# Nanobody edits against a Deinococcus psychrotolerans monooxygenase

The target is the antibiotic biosynthesis monooxygenase of Deinococcus psychrotolerans.

Target sequence: MMSTSVFIRHVTQPGERETVHSIWERHMAPNITTNGDHEAYFYCFDDNNQDVIVVYQQYTNAESAASFLQTPAYLAYLQEVEPYLMGPAEVTAASPIWVKKTS

Starting nanobody, numbered sequentially along the chain: QVQLVESGGGSVQAGGSLRLSCAASGQISSFQVVGWFRQAPGKEREGVAALFTVFKVAYYADSVKGRFTVSLDNAKNTVYLQMNSLKPEDTALYYCAASHRLSAPPFDPNSYQYWGQGTQVTVSA

Predicted complex (target, then binder):
């Protein structure tokens, strides 16, 4: 099975980026930390747009990516965060065809 | 403004096959999830199949696993449900649904923003 890369871009309501971050940290960070199918996760603030969050994540396969969306943690996060977002995330799934090895 | 239109319903004898189509007025590639639901008279609407389009992962109700296949054709802007080995209990009005959100659970109707009007499938013994 091939790893699945997921690129996500969120635009928050004006001034709510830290609110979105706090909600994500309560629901998502603990569950990502313990999830063996998350091969990588980068939660980033856009340095040039104060209302933008960009996320890179990598899963062991597409099925594990889809399964994470059905977890209680993700559902709780989605319900709480939605009022602070400017709409649906931009989501791109991709195949990592070259990955720098880190040790 | 998104419109979904189902087609391909009809009458078939048990053991037969039908392919349902769901044409979208907007780009279907912009949806994060597409699904098929069905409702028989006097019953609640139930999820049949769903496809997380970004991940290309499909889910099926236990009652249809191995018989039904959901697929997406971006070039034709159409979602399909291939139904094989049909049984009388598959008789229902079949609805196509879609959402721009990465919504879960895939068989919860509330996960979907847009709905078609439905196409009737009737399977005789």
């Amino acid at each position: 099975m091939m790893s699945t890369s997921v690129f996500i871009r969120h635009v928050t309501q004006p001034g709510e980026r830290e609110t979105v971050h706090s909600i994500w940290e309560r629901h998502m960070a603990p569950n990502i930390t313990t999830n063996g199918d998350h091969e990588a996760y980068f939660y980033c603030f856009d340095d040039n747009n104060q209302d933008v969050i960009v996320v890179y994540q990598q899963y062991t396969n597409a099925e594990s990516a889809a399964s994470f969306l059905q977890t209680p943690a993700y559902l709780a996060y989605l319900q709480e965060v939605e009022p602070y977002l400017m709409g649906p995330a931009e989501v791109t799934a991709a195949s990592p065809i070259w990955v720098k090895k880190t040790s | 403004q998104v419109q979904l239109v189902e087609s391909g319903g009809g009458s078939v004898q048990a053991g037969g096959s039908l392919r349902l189509s769901c044409a979208a007025s907007g780009q279907i590639s912009s949806f994060q999830v597409v699904g098929w639901f069905r409702q028989a008279p006097g019953k609640e609407r139930e999820g049949v199949a769903a496809l997380f389009t970004v991940f290309k992962v499909a889910y099926y109700a236990d009652s249809v696993k191995g018989r039904f296949t959901v697929s997406l054709d971006n070039a034709k802007n159409t979602v399909y449900l291939q139904m094989n080995s049909l049984k009388p209990e598959d008789t229902a009005l079949y609805y196509c649904a879609a959402s721009h959100r990465l919504s879960a659970p895939p068989f919860d109707p509330n996960s979907y923003q847009y709905w078609g009007q439905g196409t009737q499938v009737t399977v005789s013994a």

All structures and binding changes described here are computational predictions, not experimental observations.

## CDR1 and the helix contacts

Round 1. Where Q32Y is made, the binder's predicted affinity is preserved. Gln32, in CDR1, only grazes the target's Ala89 and Val91, whereas tyrosine rests against Val91 and hydrogen-bonds to the Ala89 backbone. The closer contact brings no evident benefit, and the starting design is kept.

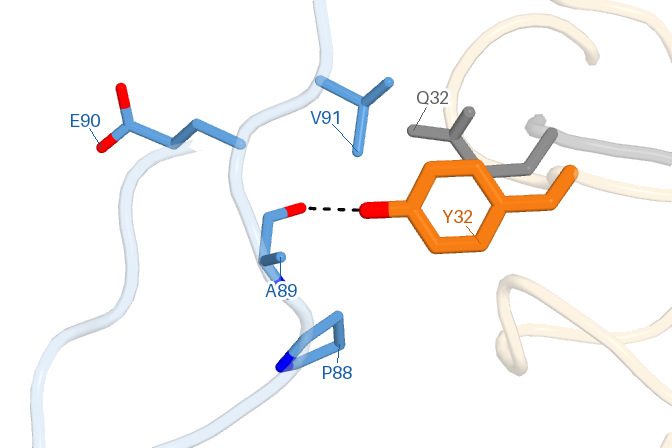
Q32Y beside target residues Pro88 to Val91, with the old side chain in gray, the new one in orange and the target's residues in blue. Here and below, any dashes link polar atoms that lie close in one sampled model; the text follows the consensus of the predictions, so the two can differ.

Round 2. The Y59N+A104F variant's predicted affinity is lower than that of the best design so far. Before the edits, Tyr59 in CDR2 lies against the target's helical Ala66 and Gln70 and hydrogen-bonds to the latter, while Ala104 in CDR3 touches target Leu69. The variant cannot be placed reliably on the target, so its contacts are unknown. Either the loss of the tyrosine ring or crowding by phenylalanine could be responsible, and neither edit is kept.

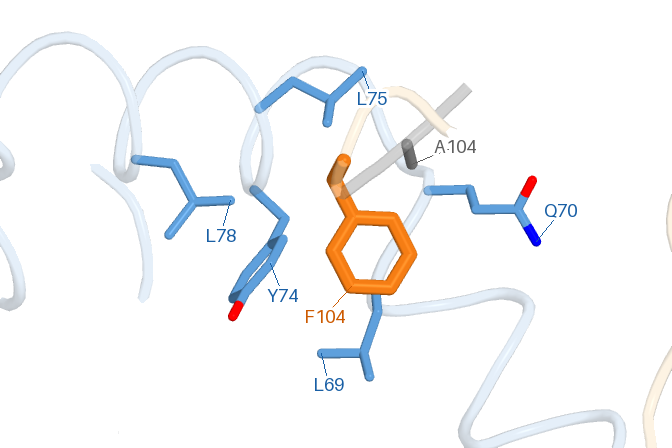
A104F with target residues Leu69, Gln70, Tyr74, Leu75 and Leu78.

Round 3. Bearing V57L, the binder is predicted to bind with essentially unchanged strength. Val57, in CDR2, meets the target's Ala62, Glu63 and Ala66, and leucine keeps Ala62 and Glu63 only. Nearby, binder Phe52 gains contact with target Gln70, while binder Tyr59 loses its hydrogen bond to that residue. The position appears to accept either aliphatic side chain, and valine stays.

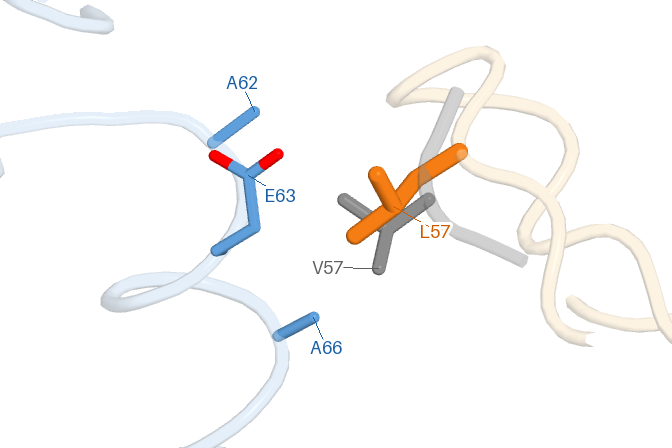
V57L with target residues Ala62, Glu63 and Ala66.

Round 4. F52Y+P106L is predicted to give a far better binder than the best design so far. In CDR2, Tyr52 keeps the phenylalanine's contacts with target Ala66 and Leu69, and its hydroxyl adds a hydrogen bond to Gln70 as binder Tyr59 gives up its own. In CDR3, Leu106 lies against target Gln70, as proline did. Binder Gln32 also gains a hydrogen bond to the target's Ala89 backbone.

Tyrosine plausibly suits a site where nonpolar side chains adjoin an amide, although this round cannot divide the credit between the edits. Both are carried forward.

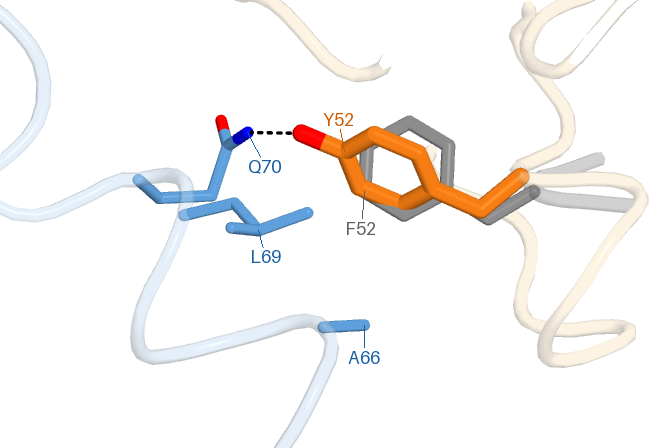
F52Y with target residues Ala66, Leu69 and Gln70.

## Around the target's Pro88 and Val91

Round 5. Where Q32Y+R101S is made, computed affinity holds steady. Tyr32 keeps the glutamine's contact with target Val91, but hydrogen-bonds to the backbone of Val91 instead of Ala89. In CDR3, Arg101 forms a salt bridge with target Glu82 and touches the loop residue Pro88, and serine retains only the Pro88 contact. The salt bridge seems dispensable, at least alongside Tyr32. The round 4 design is retained.

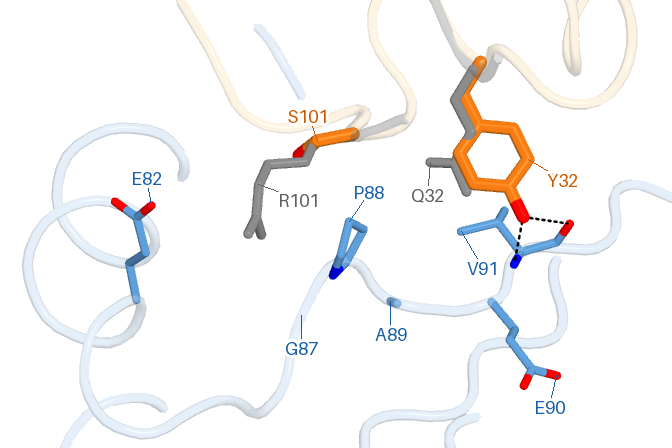
Q32Y+R101S with target residues Glu82 and Gly87 to Val91.

Round 6. The Q32Y+A104P variant appears in the predictions to have lower affinity than the best design so far. Tyr32 preserves the contact with target Val91 and the hydrogen bond to the Ala89 backbone, and also reaches Pro88. Ala104 touches target Leu75 in the current design, but proline makes no lasting contact, although its binder neighbor Ser103 gains some with target Leu69 and Tyr74.

Because Q32Y is tolerated in earlier rounds, suspicion falls on proline, which restricts the backbone and lacks an amide hydrogen. The pair is dropped.

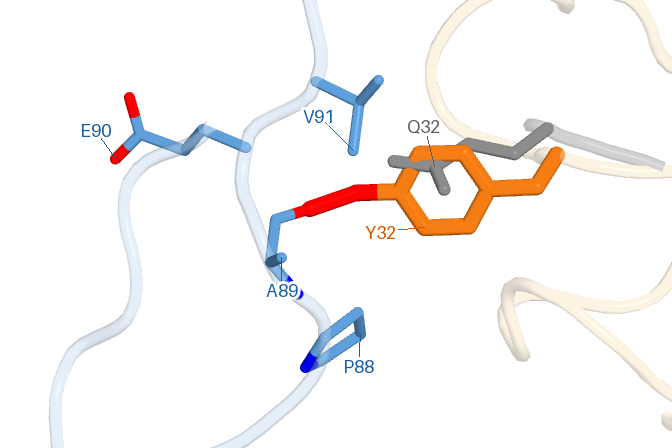
Q32Y with target residues Pro88, Ala89, Glu90 and Val91.

## The nonpolar surfaces facing CDR2 and CDR3

Round 7. Bearing F55P+A104T, the binder is predicted to bind far less strongly. Phe55, in CDR2, spans the target's strand residues Val6 and Ala93 and its helical Ala65, Ala66 and Leu69, while binder Ala104 meets target Leu75. No dependable binding arrangement emerges for the variant. Proline could hardly cover the same nonpolar patch and may distort the loop, but the branched threonine may also fit poorly. Neither edit is adopted.

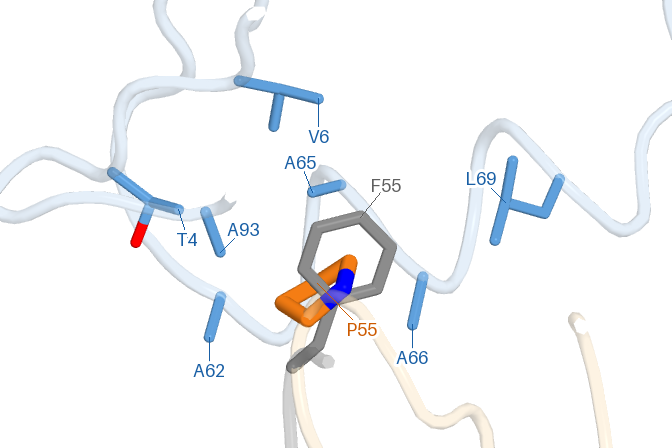
F55P with target residues Thr4, Val6, Ala62, Ala65, Ala66, Leu69 and Ala93.

Round 8. P105L is predicted to yield a far better binder than the best design so far. Pro105, in CDR3, only brushes the target's helical Leu75, whereas leucine settles against it. Adjacent binder residues also engage: the Leu102 backbone hydrogen-bonds to target Tyr74, and Ala104 gains both a backbone hydrogen bond to Gln70 and contact with Tyr74. Binder Gln32 loses its bond to target Ala89, and binder Leu106 eases away from Gln70.

The gain probably combines better hydrophobic contact with a loop that seats more closely once the proline is gone. P105L is carried forward.

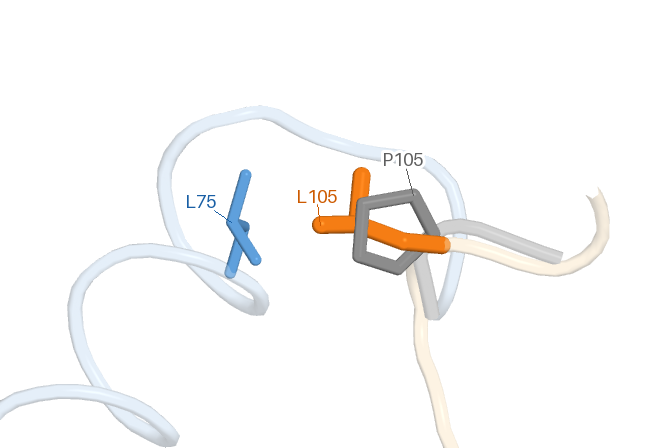
P105L with target residue Leu75.

Round 9. Where L106G is made, predicted affinity falls sharply. Leu106 now has only marginal contact with target Gln70, yet the glycine variant has no reliable placement on the target. Direct contacts do not explain so large a loss. Leucine may support the shape of CDR3, which glycine would leave more flexible, and it is retained.

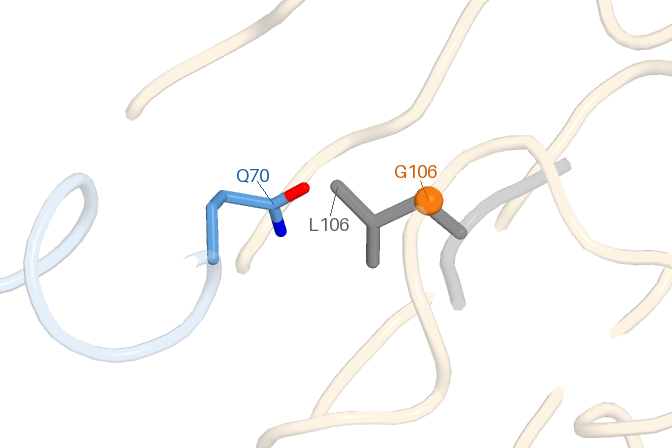
L106G with target residue Gln70.

## Around the target's Gln70 and Tyr74

Round 10. The Y52L variant's computed affinity is far lower than that of the best design so far. Leucine still touches target Ala66, but loses the tyrosine's contact with Leu69 and its hydrogen bond to Gln70. The backbone hydrogen bonds from binder Leu102 to target Tyr74 and from binder Ala104 to target Gln70 also disappear. This suggests that Tyr52 helps seat CDR3 as well as making its own contacts, and it stays.

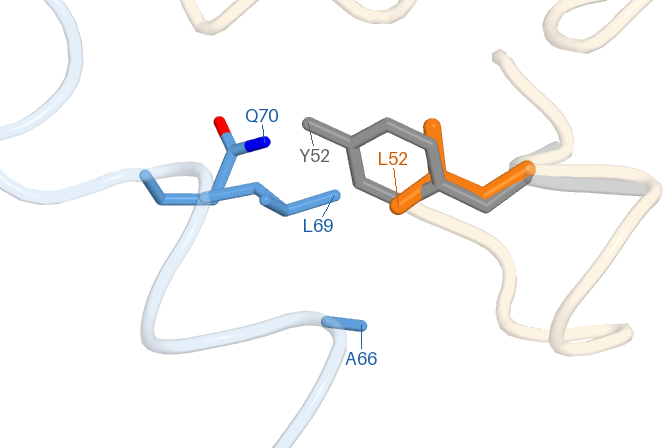
Y52L with target residues Ala66, Leu69 and Gln70.

Round 11. Bearing Q32K+A104G, the binder is expected to bind much less strongly. Lys32 touches target Val91 just as glutamine does. Gly104, however, only skims the target's Gln70, Leu75 and Leu78, where alanine rests against Tyr74 and Leu75 and bonds to Gln70 through its backbone. Binder Leu102 also loses its hold on target Tyr74 and Val91.

Removing the methyl group may loosen CDR3, although a cost from the lysine cannot be excluded. Both edits are discarded.

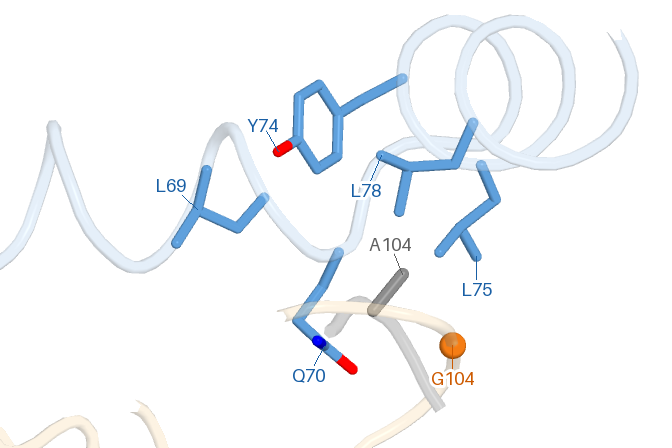
A104G with target residues Leu69, Gln70, Tyr74, Leu75 and Leu78.

Round 12. H100Y+L105M is predicted to make a much poorer binder than the best design so far. Each new CDR3 residue keeps its predecessor's target partner, Pro88 for Tyr100 and Leu75 for Met105. The losses lie between them, where binder Leu102 gives up its hydrogen bond to target Tyr74 and its contact with Val91, and binder Ala104 parts from Tyr74. The larger ring or the more flexible methionine may shift the loop, but their effects cannot be separated. Neither is kept.

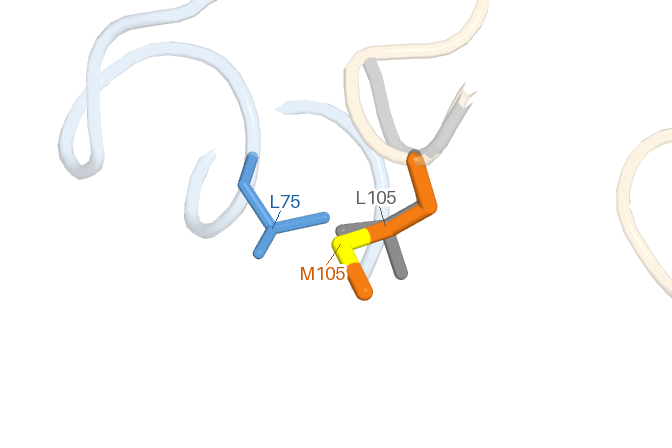
L105M with target residue Leu75.

## Between the target's helices and strands

Round 13. Where F55Y is made, modelled affinity is maintained. Tyrosine covers the same target residues as phenylalanine, namely Val6, Ala65, Ala66, Leu69 and Ala93, and forms no new hydrogen bond. The ring seems to supply what this patch needs, with the hydroxyl merely tolerated. Phe55 remains.

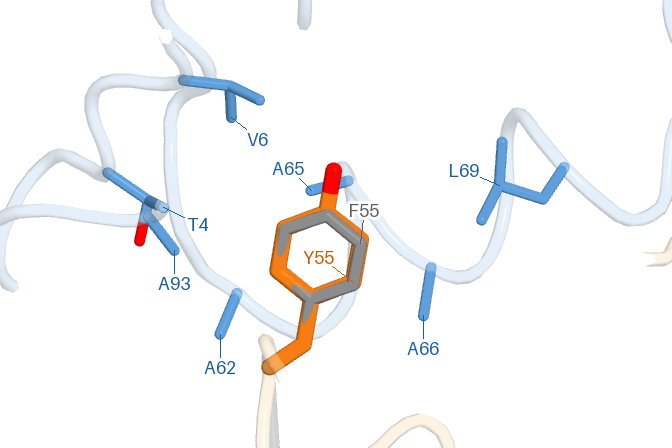
F55Y with target residues Thr4, Val6, Ala62, Ala65, Ala66, Leu69 and Ala93.

Round 14. The L102F variant's predicted affinity is lower than that of the best design so far. Leu102 bridges target Leu69 and Val91 while its backbone hydrogen-bonds to Tyr74. Phenylalanine keeps the nonpolar contacts and also leans on Tyr74, but the hydrogen bond is lost, as is binder Ala104's contact with Tyr74. The bulkier ring probably displaces the loop from its preferred seat, so leucine is kept.

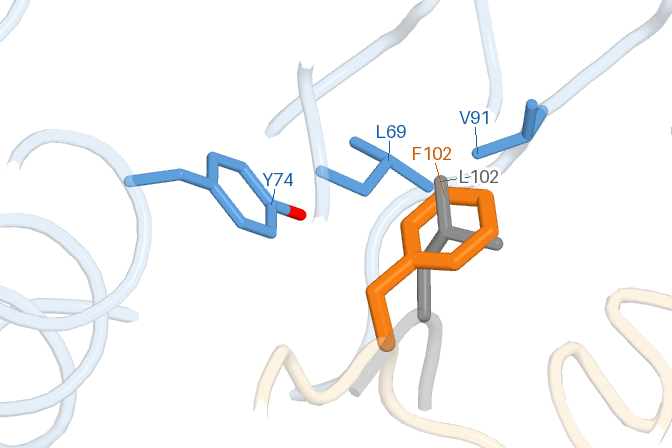
L102F with target residues Leu69, Tyr74 and Val91.

## Polar contacts along the target's helices

Round 15. Bearing Y59M+R101V, the binder is predicted to bind less strongly. Met59 keeps contact with target Ala66 and Gln70, but cannot reproduce the hydrogen bond that Tyr59 now makes to the Ser67 backbone. Val101 loses the arginine's salt bridge to target Glu82 and its contact with Pro88, and only grazes Leu78. Binder Ala104 also leaves target Tyr74.

Since the salt bridge is lost without net cost in round 5, the missing tyrosine or a poor fit of valine may matter more. The pair is not adopted.

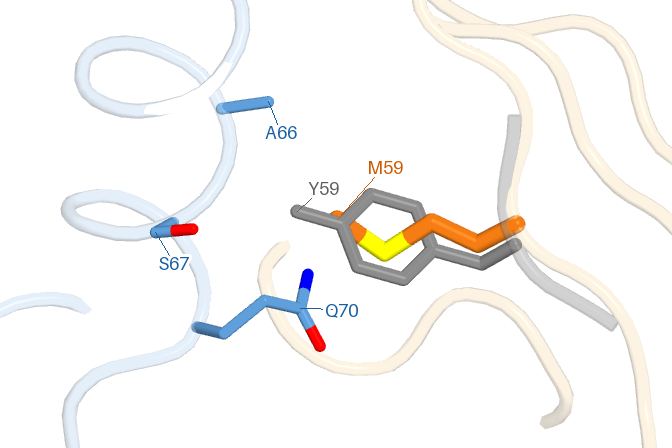
Y59M with target residues Ala66, Ser67 and Gln70.

Round 16. Y52F is predicted to give a far poorer binder than the best design so far. Phenylalanine lies against target Ala66, Leu69 and Gln70, but cannot hydrogen-bond to Gln70. Binder Ala104 also loses its backbone bond to Gln70 and its contact with target Tyr74. This edit isolates the hydroxyl and, together with round 10, suggests that hydrophobic contact alone is insufficient here. Tyr52 is retained.

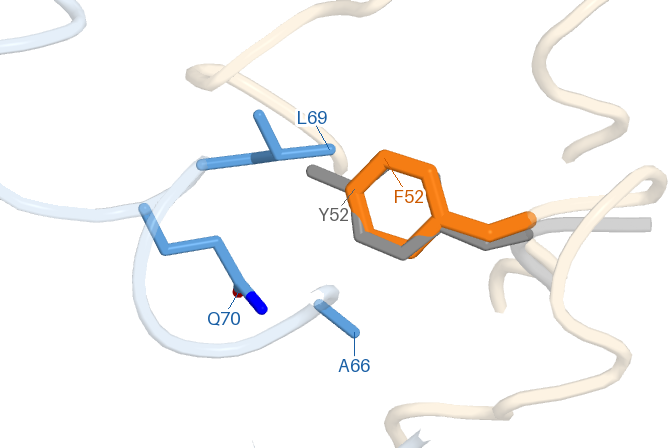
Y52F with target residues Ala66, Leu69 and Gln70.

Round 17. Where Y52F+L105E is made, predicted affinity drops steeply. Phe52 touches target Ala66 and Gln70, but lacks the tyrosine's hydrogen bond and its contact with Leu69. Glu105 has no stable target contact, consistent with a charged group being ill suited to the target's Leu75. Binder Leu102 and Ala104 both lose their backbone hydrogen bonds to the target.

Y52F alone already causes a large predicted loss, so the glutamate's share is uncertain. Neither edit is kept.

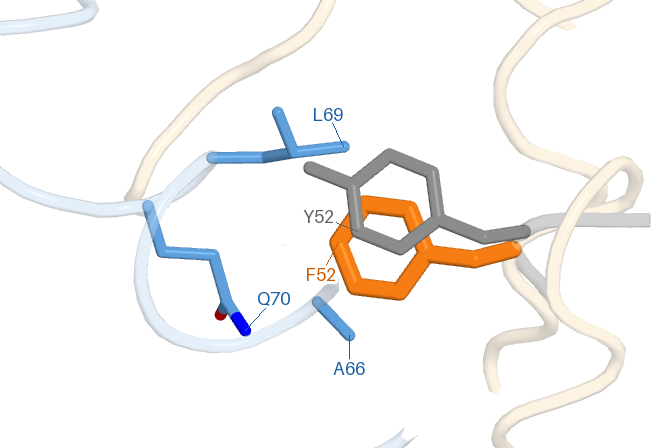
Y52F with target residues Ala66, Leu69 and Gln70.

## The best design and the target's preferences

The best design overall comes from round 8 and carries F52Y+P105L+P106L. It is predicted to bind far more strongly than the starting nanobody, and its interface is modelled with confidence.

Final sequence: QVQLVESGGGSVQAGGSLRLSCAASGQISSFQVVGWFRQAPGKEREGVAALYTVFKVAYYADSVKGRFTVSLDNAKNTVYLQMNSLKPEDTALYYCAASHRLSALLFDPNSYQYWGQGTQVTVSA

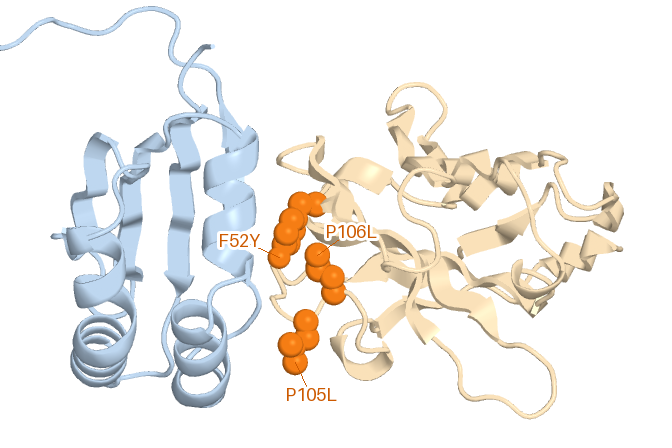
The whole final complex, with the target in pale blue, the binder in pale orange and the side chains that differ from the start as orange spheres.

The predictions favor a binder that covers the target's nonpolar surface around Ala66, Leu69, Leu75 and Val91 while hydrogen-bonding to Gln70 and Tyr74. In CDR2, they favor tyrosine at position 52, for both its ring and its hydroxyl, and either phenylalanine or tyrosine at 55. Valine and leucine both serve at 57. Tyrosine is the safer choice at 59, although its replacements appear only in paired edits.

In CDR3, the predictions favor leucine at 102 to bridge target Leu69 and Val91, leucine at 105 against target Leu75, and leucine at 106, perhaps for loop support. Alanine is the safest residue at 104, where every replacement belongs to a pair with weaker predicted binding. Binder position 32 tolerates tyrosine, and the salt bridge from binder Arg101 to target Glu82 appears optional.

The clearest things to avoid are removing the hydroxyl at binder position 52, an aromatic ring at 102, proline at 105 and glycine at 106. More generally, predicted affinity tends to fall when the CDR3 backbone loses its hydrogen bonds to the target's Gln70 and Tyr74, even if the edited side chain still touches the target.